Scientist: How does a nanobody grip a site where small nonpolar patches lie among lysine and arginine side chains, mostly on loops? The target is large ribosomal subunit protein uL24 from Wolbachia pipientis wMel.

Target sequence: MSAKIKSGDDVIVLTGKDKGKIGKVIKVIARDAKKKVIVSGVNVHKRHTKPKAGSSGGILNKELAIDISNVATLDPKYKTPTRVGFKVIDGRKVRFAKVSGEVID

Starting nanobody: QVQLVESGGGLVQAGGSLRLSCAASGFINSDNVFAWFRRAPGKEREFVAAILVGNGVTFYTDSVKGRFTISRDHAKNTVSLQMNSLRPEDTAVYYCATGDLSKPNRYWGQGTRVTVSA

This is the structural model for those sequences.
Amino acid sequence: MSAKIKSGDDVIVLTGKDKGKIGKVIKVIARDAKKKVIVSGVNVHKRHTKPKAGSSGGILNKELAIDISNVATLDPKYKTPTRVGFKVIDGRKVRFAKVSGEVID
Amino acid sequence: QVQLVESGGGLVQAGGSLRLSCAASGFINSDNVFAWFRRAPGKEREFVAAILVGNGVTFYTDSVKGRFTISRDHAKNTVSLQMNSLRPEDTAVYYCATGDLSKPNRYWGQGTRVTVSA
């Protein structure tokens, strides 16, 4: 049940209007069977904010979640897309980039 | 099993353009990525641009966005890098590489030299 993609990872978007964009994972949302991610600079939408105490409201840009299958991890050595695997080092399960073999954790 | 041959390098003045080509022989599947890397004198090899074979998605390092375009010609089994608005800092040996997303090891060409004069 270990996550292949975590907050702080560099990823590339594979589909949609943002395909080809690279960004850092802000948050992984793991609800039910479908995982989503919020990626910096990706799937940005306008959001109206209402006036409230200490704020006049306005229009803000906000990254919305996308399906985790729509991104690929960037290899830390090559900076190209890689699939992620797991291996045990000193009794600890760690992530590694399959292309370079480099540990991601 | 896969061989890569780069061509198109040369000397060009700043602001000029070059088109690099990479001819691939051997089996290429939809999980392959073609990429261009470069090595400037005294520096380590760095990523420049890549294209995914299966869906054609392209991506670039920040310093070349808007200036370089990677493309693939399926009929000729070639990958190209169109380099526009060249700068002296783009001077490097450029390498074509390919490999499967899920496997170690990657095939490399021998490189083609690009020199951008001020």

Colleague: At the start, the binder's V33, L52, F59 and L101 gather around target P81, while its framework residues F37 and F47 cover target Y78, K79 and T80. Numbering is sequential along each chain, not by an antibody scheme. All structures and binding effects here are computed rather than measured. Each candidate is compared with its parent, the best design so far.

Scientist: What does R106->P in the binder's CDR3 do?

Colleague: It is predicted to weaken binding. The arginine rests against target Y78 and hydrogen-bonds to T80. Proline has no hydrogen-bond donor, which may matter, but the candidate has no reliable pose to confirm that.

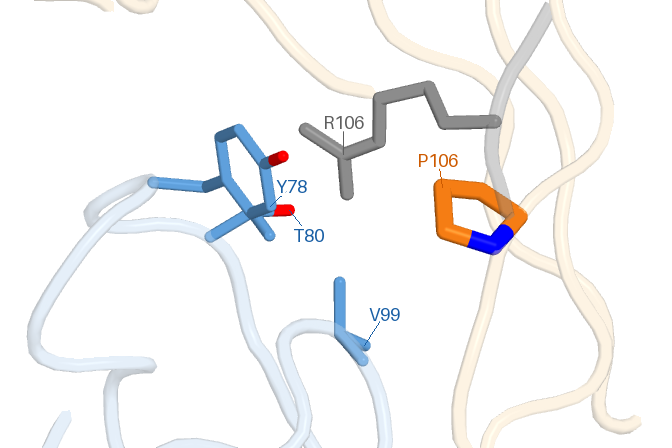
R106->P near target Y78, T80 and V99, with the old side chain gray, the new one orange and target residues blue. In every panel, a dashed line is a polar contact in that particular model; a bond that most other predictions lack is treated as absent in the text.

Scientist: And R106->H?

Colleague: Weaker binding is predicted here too. Histidine is shorter and usually neutral, so it may not reproduce arginine's contacts with target Y78 and T80, though its placement is uncertain.

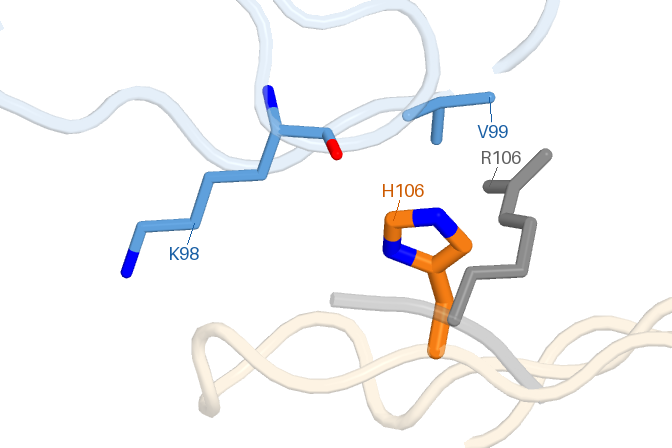
R106->H near target K98 and V99, with the old binder overlaid on the new pose.

Scientist: What about L101->W, also in CDR3?

Colleague: The mutation is predicted to weaken binding. Leucine lies against target P81 and R83, and its backbone hydrogen-bonds to that of R83. A bulky indole might disturb this arrangement, but the new contacts are unresolved.

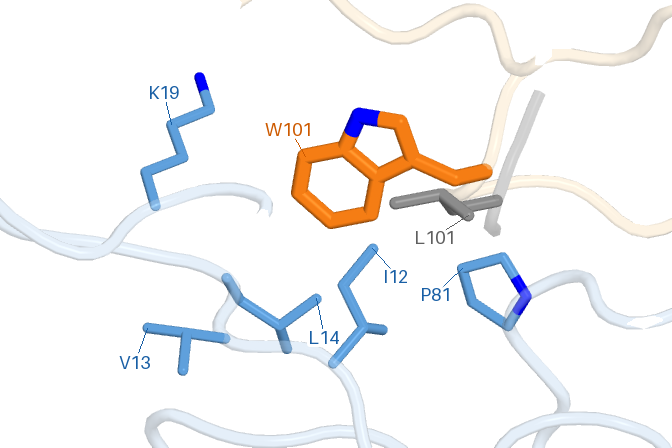
L101->W near target I12, L14, K19 and P81, with the old binder overlaid on the new pose.

Scientist: How does L101->M fare?

Colleague: It is predicted to strengthen binding, and this candidate becomes the parent. Methionine keeps the packing on target P81 and R83 and the backbone hydrogen bond. Its unbranched chain may settle more comfortably, but the unchanged contacts don't explain the gain.

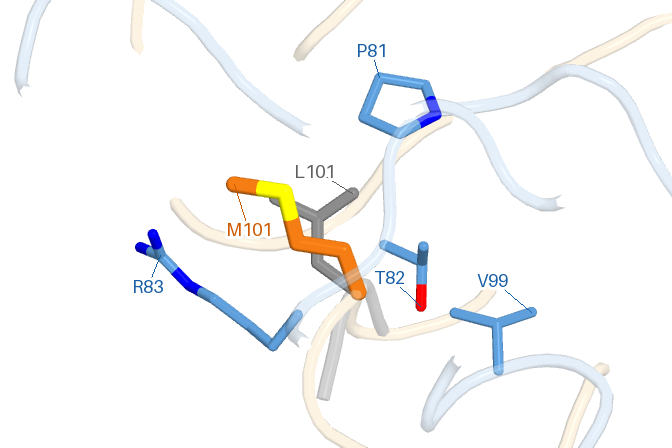
L101->M beside target P81, T82, R83 and V99.

Scientist: What happens next door with S102->D?

Colleague: Predicted binding weakens sharply. Serine sits against target R83, so aspartate might seem a natural charge partner, yet no dependable pose emerges. A carboxylate is costly to strip of water, and perhaps the geometry here cannot repay that cost.

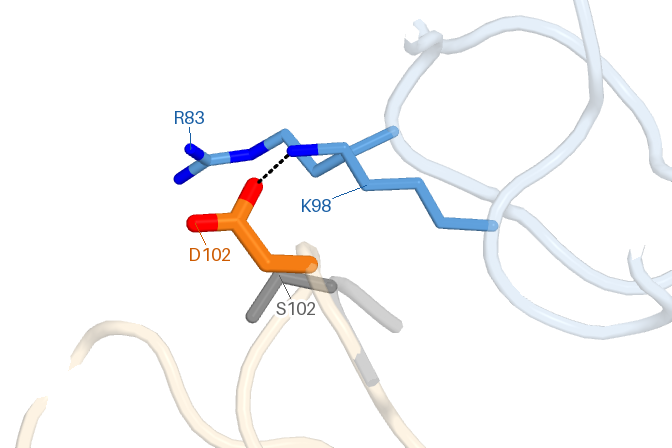
S102->D with target R83 and K98.

Scientist: And M101->Q/S102->Y together?

Colleague: The pair is predicted to weaken binding greatly. Both parent residues touch target R83, and methionine also covers P81. Added polarity at 101 or bulk at 102 could be responsible, but the effects can't be separated and the pose is uncertain.

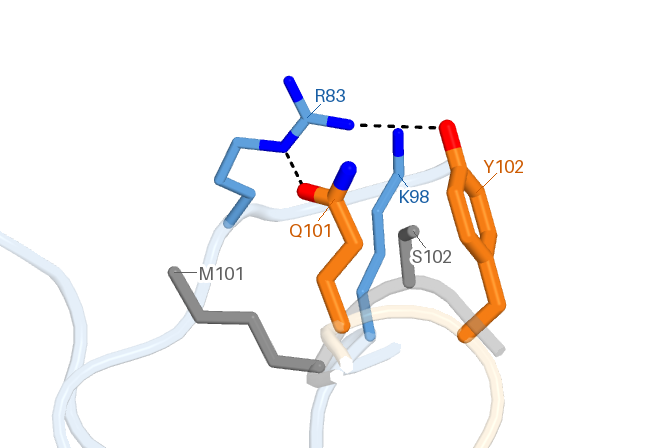
M101->Q/S102->Y near target R83 and K98, with the old binder overlaid on the new pose.

Scientist: What about T58->A/S102->D?

Colleague: Much weaker binding is predicted, with no trustworthy pose. Binder T58 in CDR2 only grazes target G20. The aspartate, replacing the serine beside target R83, causes a large predicted loss alone, so this says little about alanine.

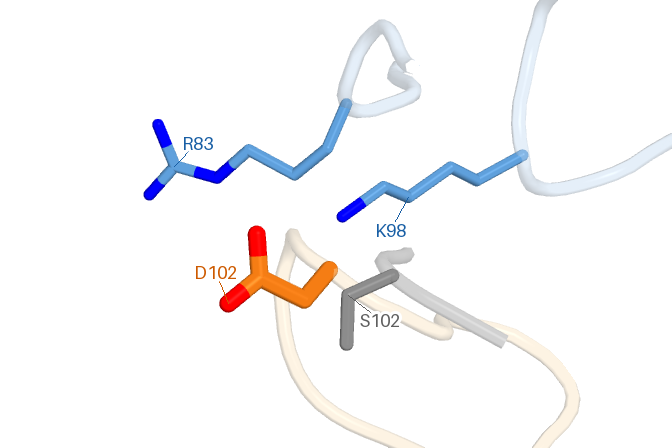
The S102->D mutation of this pair, with target R83 and K98.

Scientist: Further along CDR3, what does P104->K do?

Colleague: It is predicted to weaken binding substantially. Proline makes only glancing contact with target K98 and V99. Charge repulsion from K98 is conceivable, but the new lysine cannot be placed reliably.

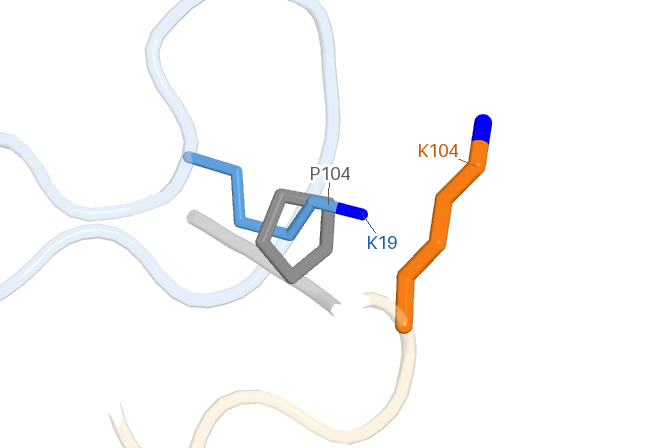
P104->K near target K19, with the old binder overlaid on the new pose.

Scientist: And the opposite charge, P104->E?

Colleague: That is also predicted to weaken binding greatly, again without a settled pose. Repulsion from target K98 cannot explain both results. A likelier inference is that proline's constrained backbone helps shape CDR3, however little it touches the target.

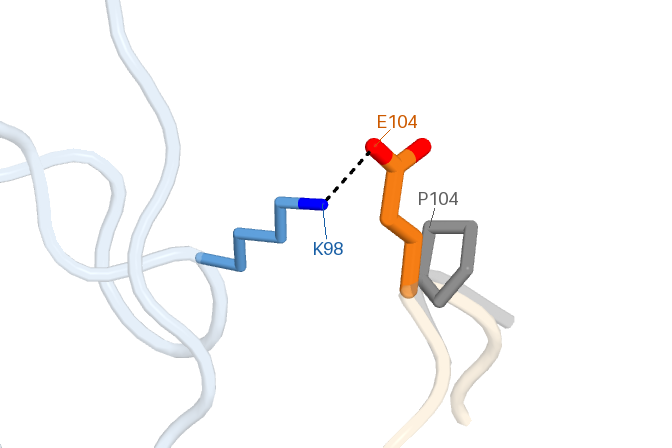
P104->E near target K98, with the old binder overlaid on the new pose.

Scientist: How about L52->W/S102->D?

Colleague: Predicted binding falls steeply. In the parent, L52 of CDR2 meets target P81 and S102 meets target R83, while the replacements have no dependable placement. With the unfavorable aspartate present, tryptophan's own effect remains unknown.

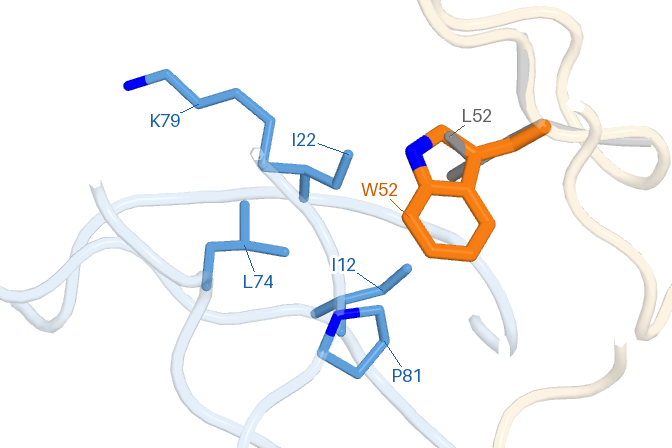
L52->W near target I12, I22, L74, K79 and P81, with the old binder overlaid on the new pose.

Scientist: What does M101->F give?

Colleague: A large weakening of binding is predicted. A rigid ring may fit against target P81 and R83 less readily than flexible methionine, at least in this parent, though the pose is too uncertain to show it.

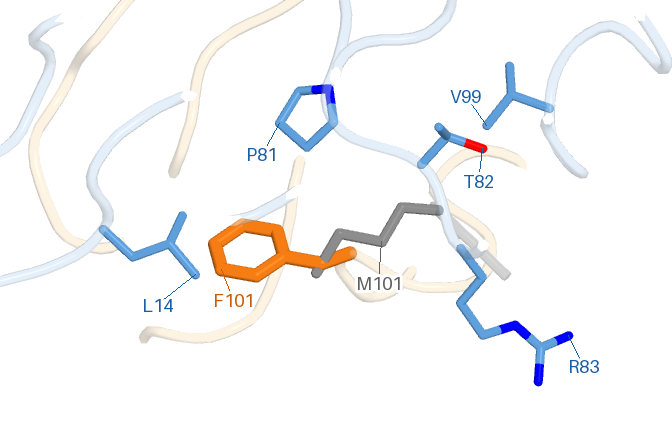
M101->F with target L14, P81, T82, R83 and V99.

Scientist: And V57->W/P104->Y?

Colleague: This candidate is predicted to bind far more weakly, and its pose is unresolved. Binder V57 in CDR2 lies against target L14 and K19, where tryptophan might be crowded. The proline near target K98 and V99 is also lost, so neither mutation can take the blame alone.

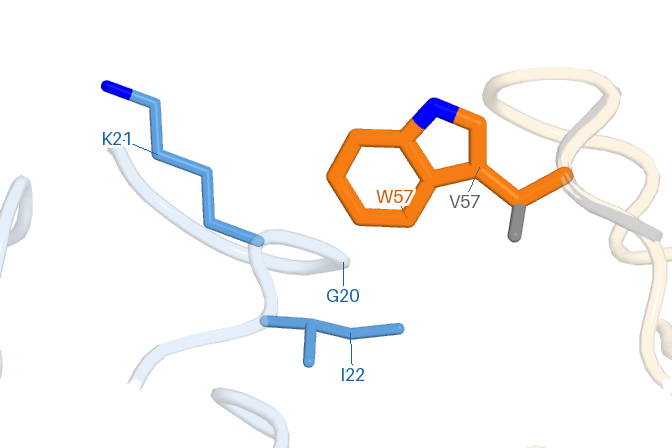
V57->W near target G20, K21 and I22, with the old binder overlaid on the new pose.

Scientist: What about K103->Y in CDR3?

Colleague: It is predicted to weaken binding severely. Lysine just brushes target K98 and V99, whereas tyrosine packs against and hydrogen-bonds to target R83. The binder adopts a different pose, however, so those contacts are not simply additions to the parent's interface.

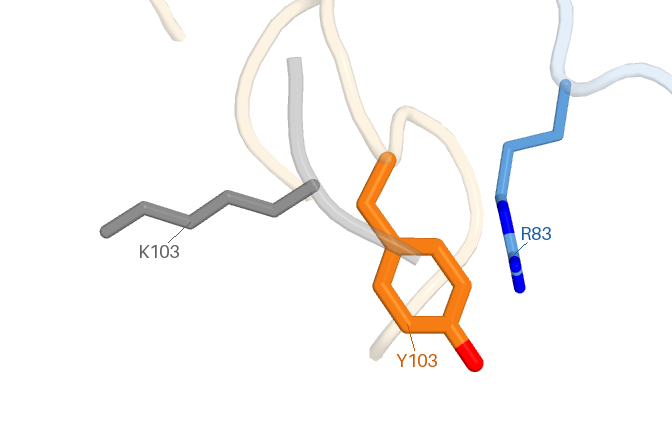
K103->Y beside target R83, with the old binder overlaid on the new pose.

Scientist: In CDR1, how does V33->I fare?

Colleague: Binding is predicted to weaken markedly. Valine touches target P81, and isoleucine adds just a methylene group. That suggests little spare room, although no reliable pose demonstrates a clash.

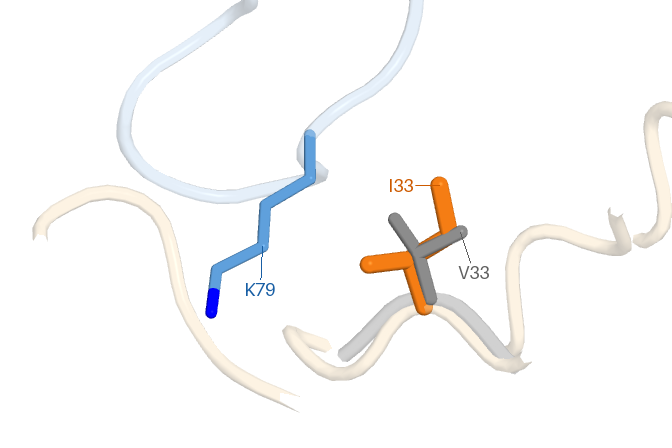
V33->I near target K79, with the old binder overlaid on the new pose.

Scientist: What does L52->M/R106->Y do?

Colleague: The pair is predicted to strengthen binding greatly, and both mutations join M101 in the parent. Methionine at 52 keeps target P81 and also reaches L14. Tyrosine at 106 retains the packing on target Y78 and a hydrogen bond to T80, and adds V99. Elsewhere, binder N105 gains a backbone-to-backbone hydrogen bond with target V99, while binder N55 loses its bond to the backbone of target L14. Broader nonpolar coverage plausibly helps, but neither mutation is tested alone.

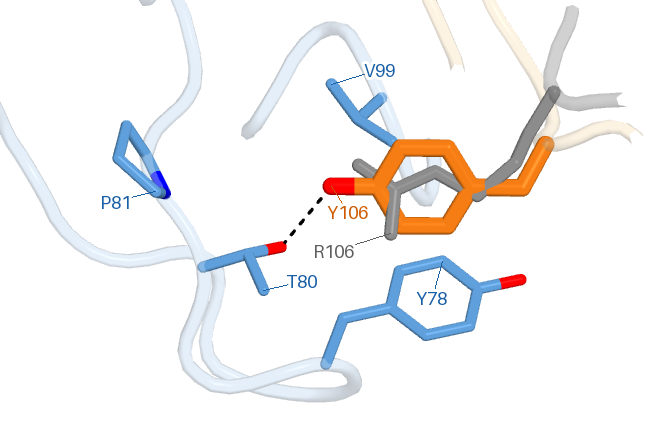
R106->Y with target Y78, T80, P81 and V99.

Scientist: And F59->L in CDR2?

Colleague: A slight strengthening of binding is predicted, so leucine is carried forward. In the parent, phenylalanine contacts target I12, G20, T80 and P81. Leucine keeps I12 and P81 and trades the others for I22, while binder V57 gains contact with target I12. The smaller side chain may nest better against these isoleucines on the target's strands.

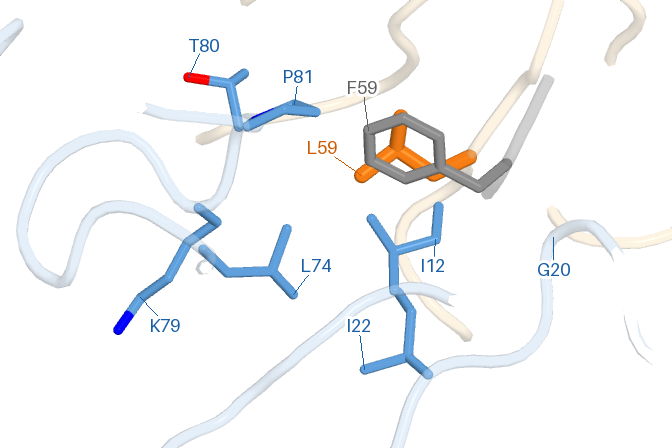
F59->L among target I12, G20, I22, T80 and P81.

Scientist: What happens with Y106->P?

Colleague: It is predicted to weaken binding slightly, so tyrosine stays. Proline still touches target Y78 but gives up V99 and the hydrogen bond to T80. The parent's salt bridge from binder D31 to target R83 also goes, as does the packing of binder M101 on target T82 and binder S102 on target R83. The penalty is modest for those losses, perhaps because the remaining interface holds the pose.

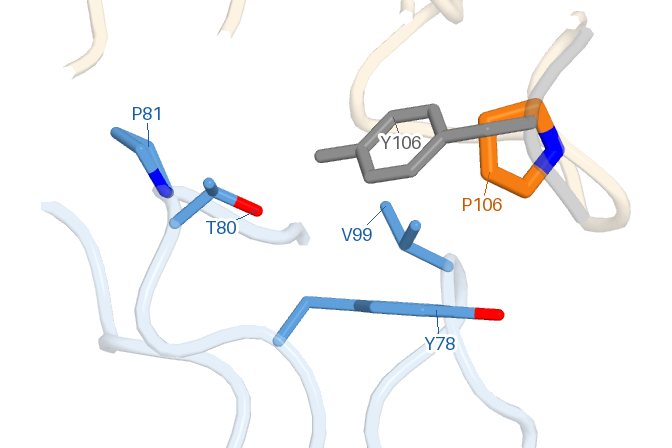
Y106->P with target Y78, T80, P81 and V99.

Scientist: How about M101->Y?

Colleague: Predicted binding is essentially unchanged, and the parent keeps methionine. Tyrosine preserves the packing on target P81, T82 and R83 and the backbone bond, and adds another hydrogen bond to R83. Binder N55 regains its bond to target L14, but binder D31 loses its salt bridge and binder L59 loses target I22. These changes may cancel. Evidently a ring can fit at 101 in this parent, so the earlier aromatic results are no general rule about size.

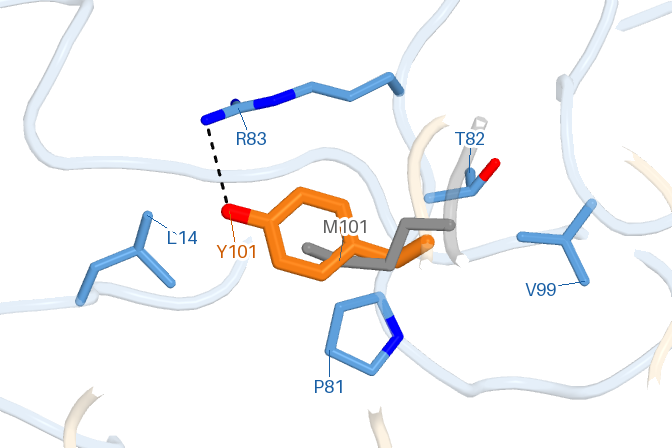
M101->Y with target L14, P81, T82, R83 and V99.

Scientist: And M101->E?

Colleague: It is predicted to leave binding about level, so methionine again stays. Glutamate keeps the backbone bond to target R83 and forms a salt bridge with it, but loses the packing on P81, T82 and R83. Charge pairing seems to compensate for that packing without surpassing it.

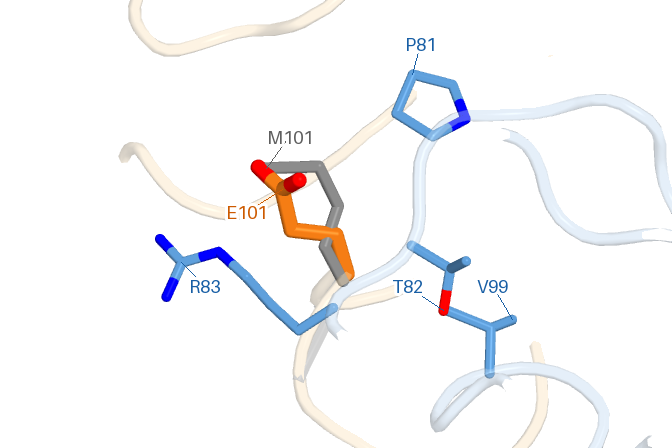
M101->E with target P81, T82, R83 and V99.

Scientist: Which design comes out best overall?

Colleague: The one carrying L52->M/F59->L/L101->M/R106->Y. It is predicted to bind far more strongly than the starting nanobody, with a confidently modelled interface.

Final sequence: QVQLVESGGGLVQAGGSLRLSCAASGFINSDNVFAWFRRAPGKEREFVAAIMVGNGVTLYTDSVKGRFTISRDHAKNTVSLQMNSLRPEDTAVYYCATGDMSKPNYYWGQGTRVTVSA

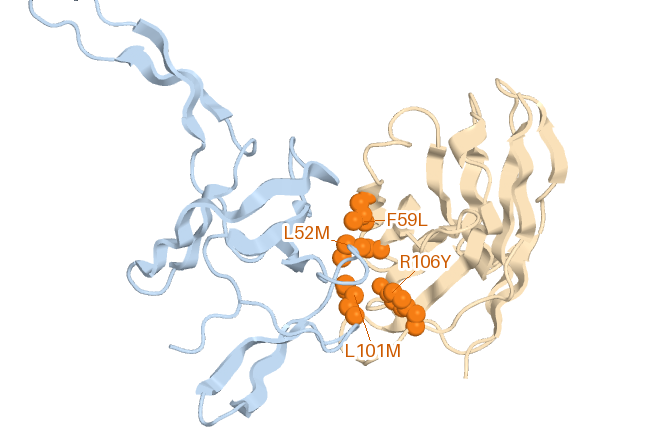
The whole final complex, with the target pale blue, the binder pale orange and side chains that differ from the start as orange spheres.

Scientist: So what does this target want from a binder?

Colleague: The predictions favor aliphatic side chains around target P81 and the neighboring I12, L14 and I22, supplied by binder V33, M52, V57 and L59. They favor aromatic company for target Y78, from binder F37, W108 and Y106. That tyrosine also reaches target T80 and V99, though its large gain comes jointly with M52.

CDR3 attaches through backbone hydrogen bonds, from binder 101 to target R83 and from binder N105 to target V99, while binder D31 answers R83's charge. Methionine suits position 101, with tyrosine and glutamate comparable in the final setting.

On the binder, the predictions argue against aspartate at 102, tyrosine at 103, replacing P104, isoleucine at 33, and proline or histidine at 106. Tryptophan and phenylalanine at 101 also fare poorly, though most of these warnings come from earlier parents. A nearby opposite charge or an extra hydrogen bond is not enough by itself to improve predicted binding.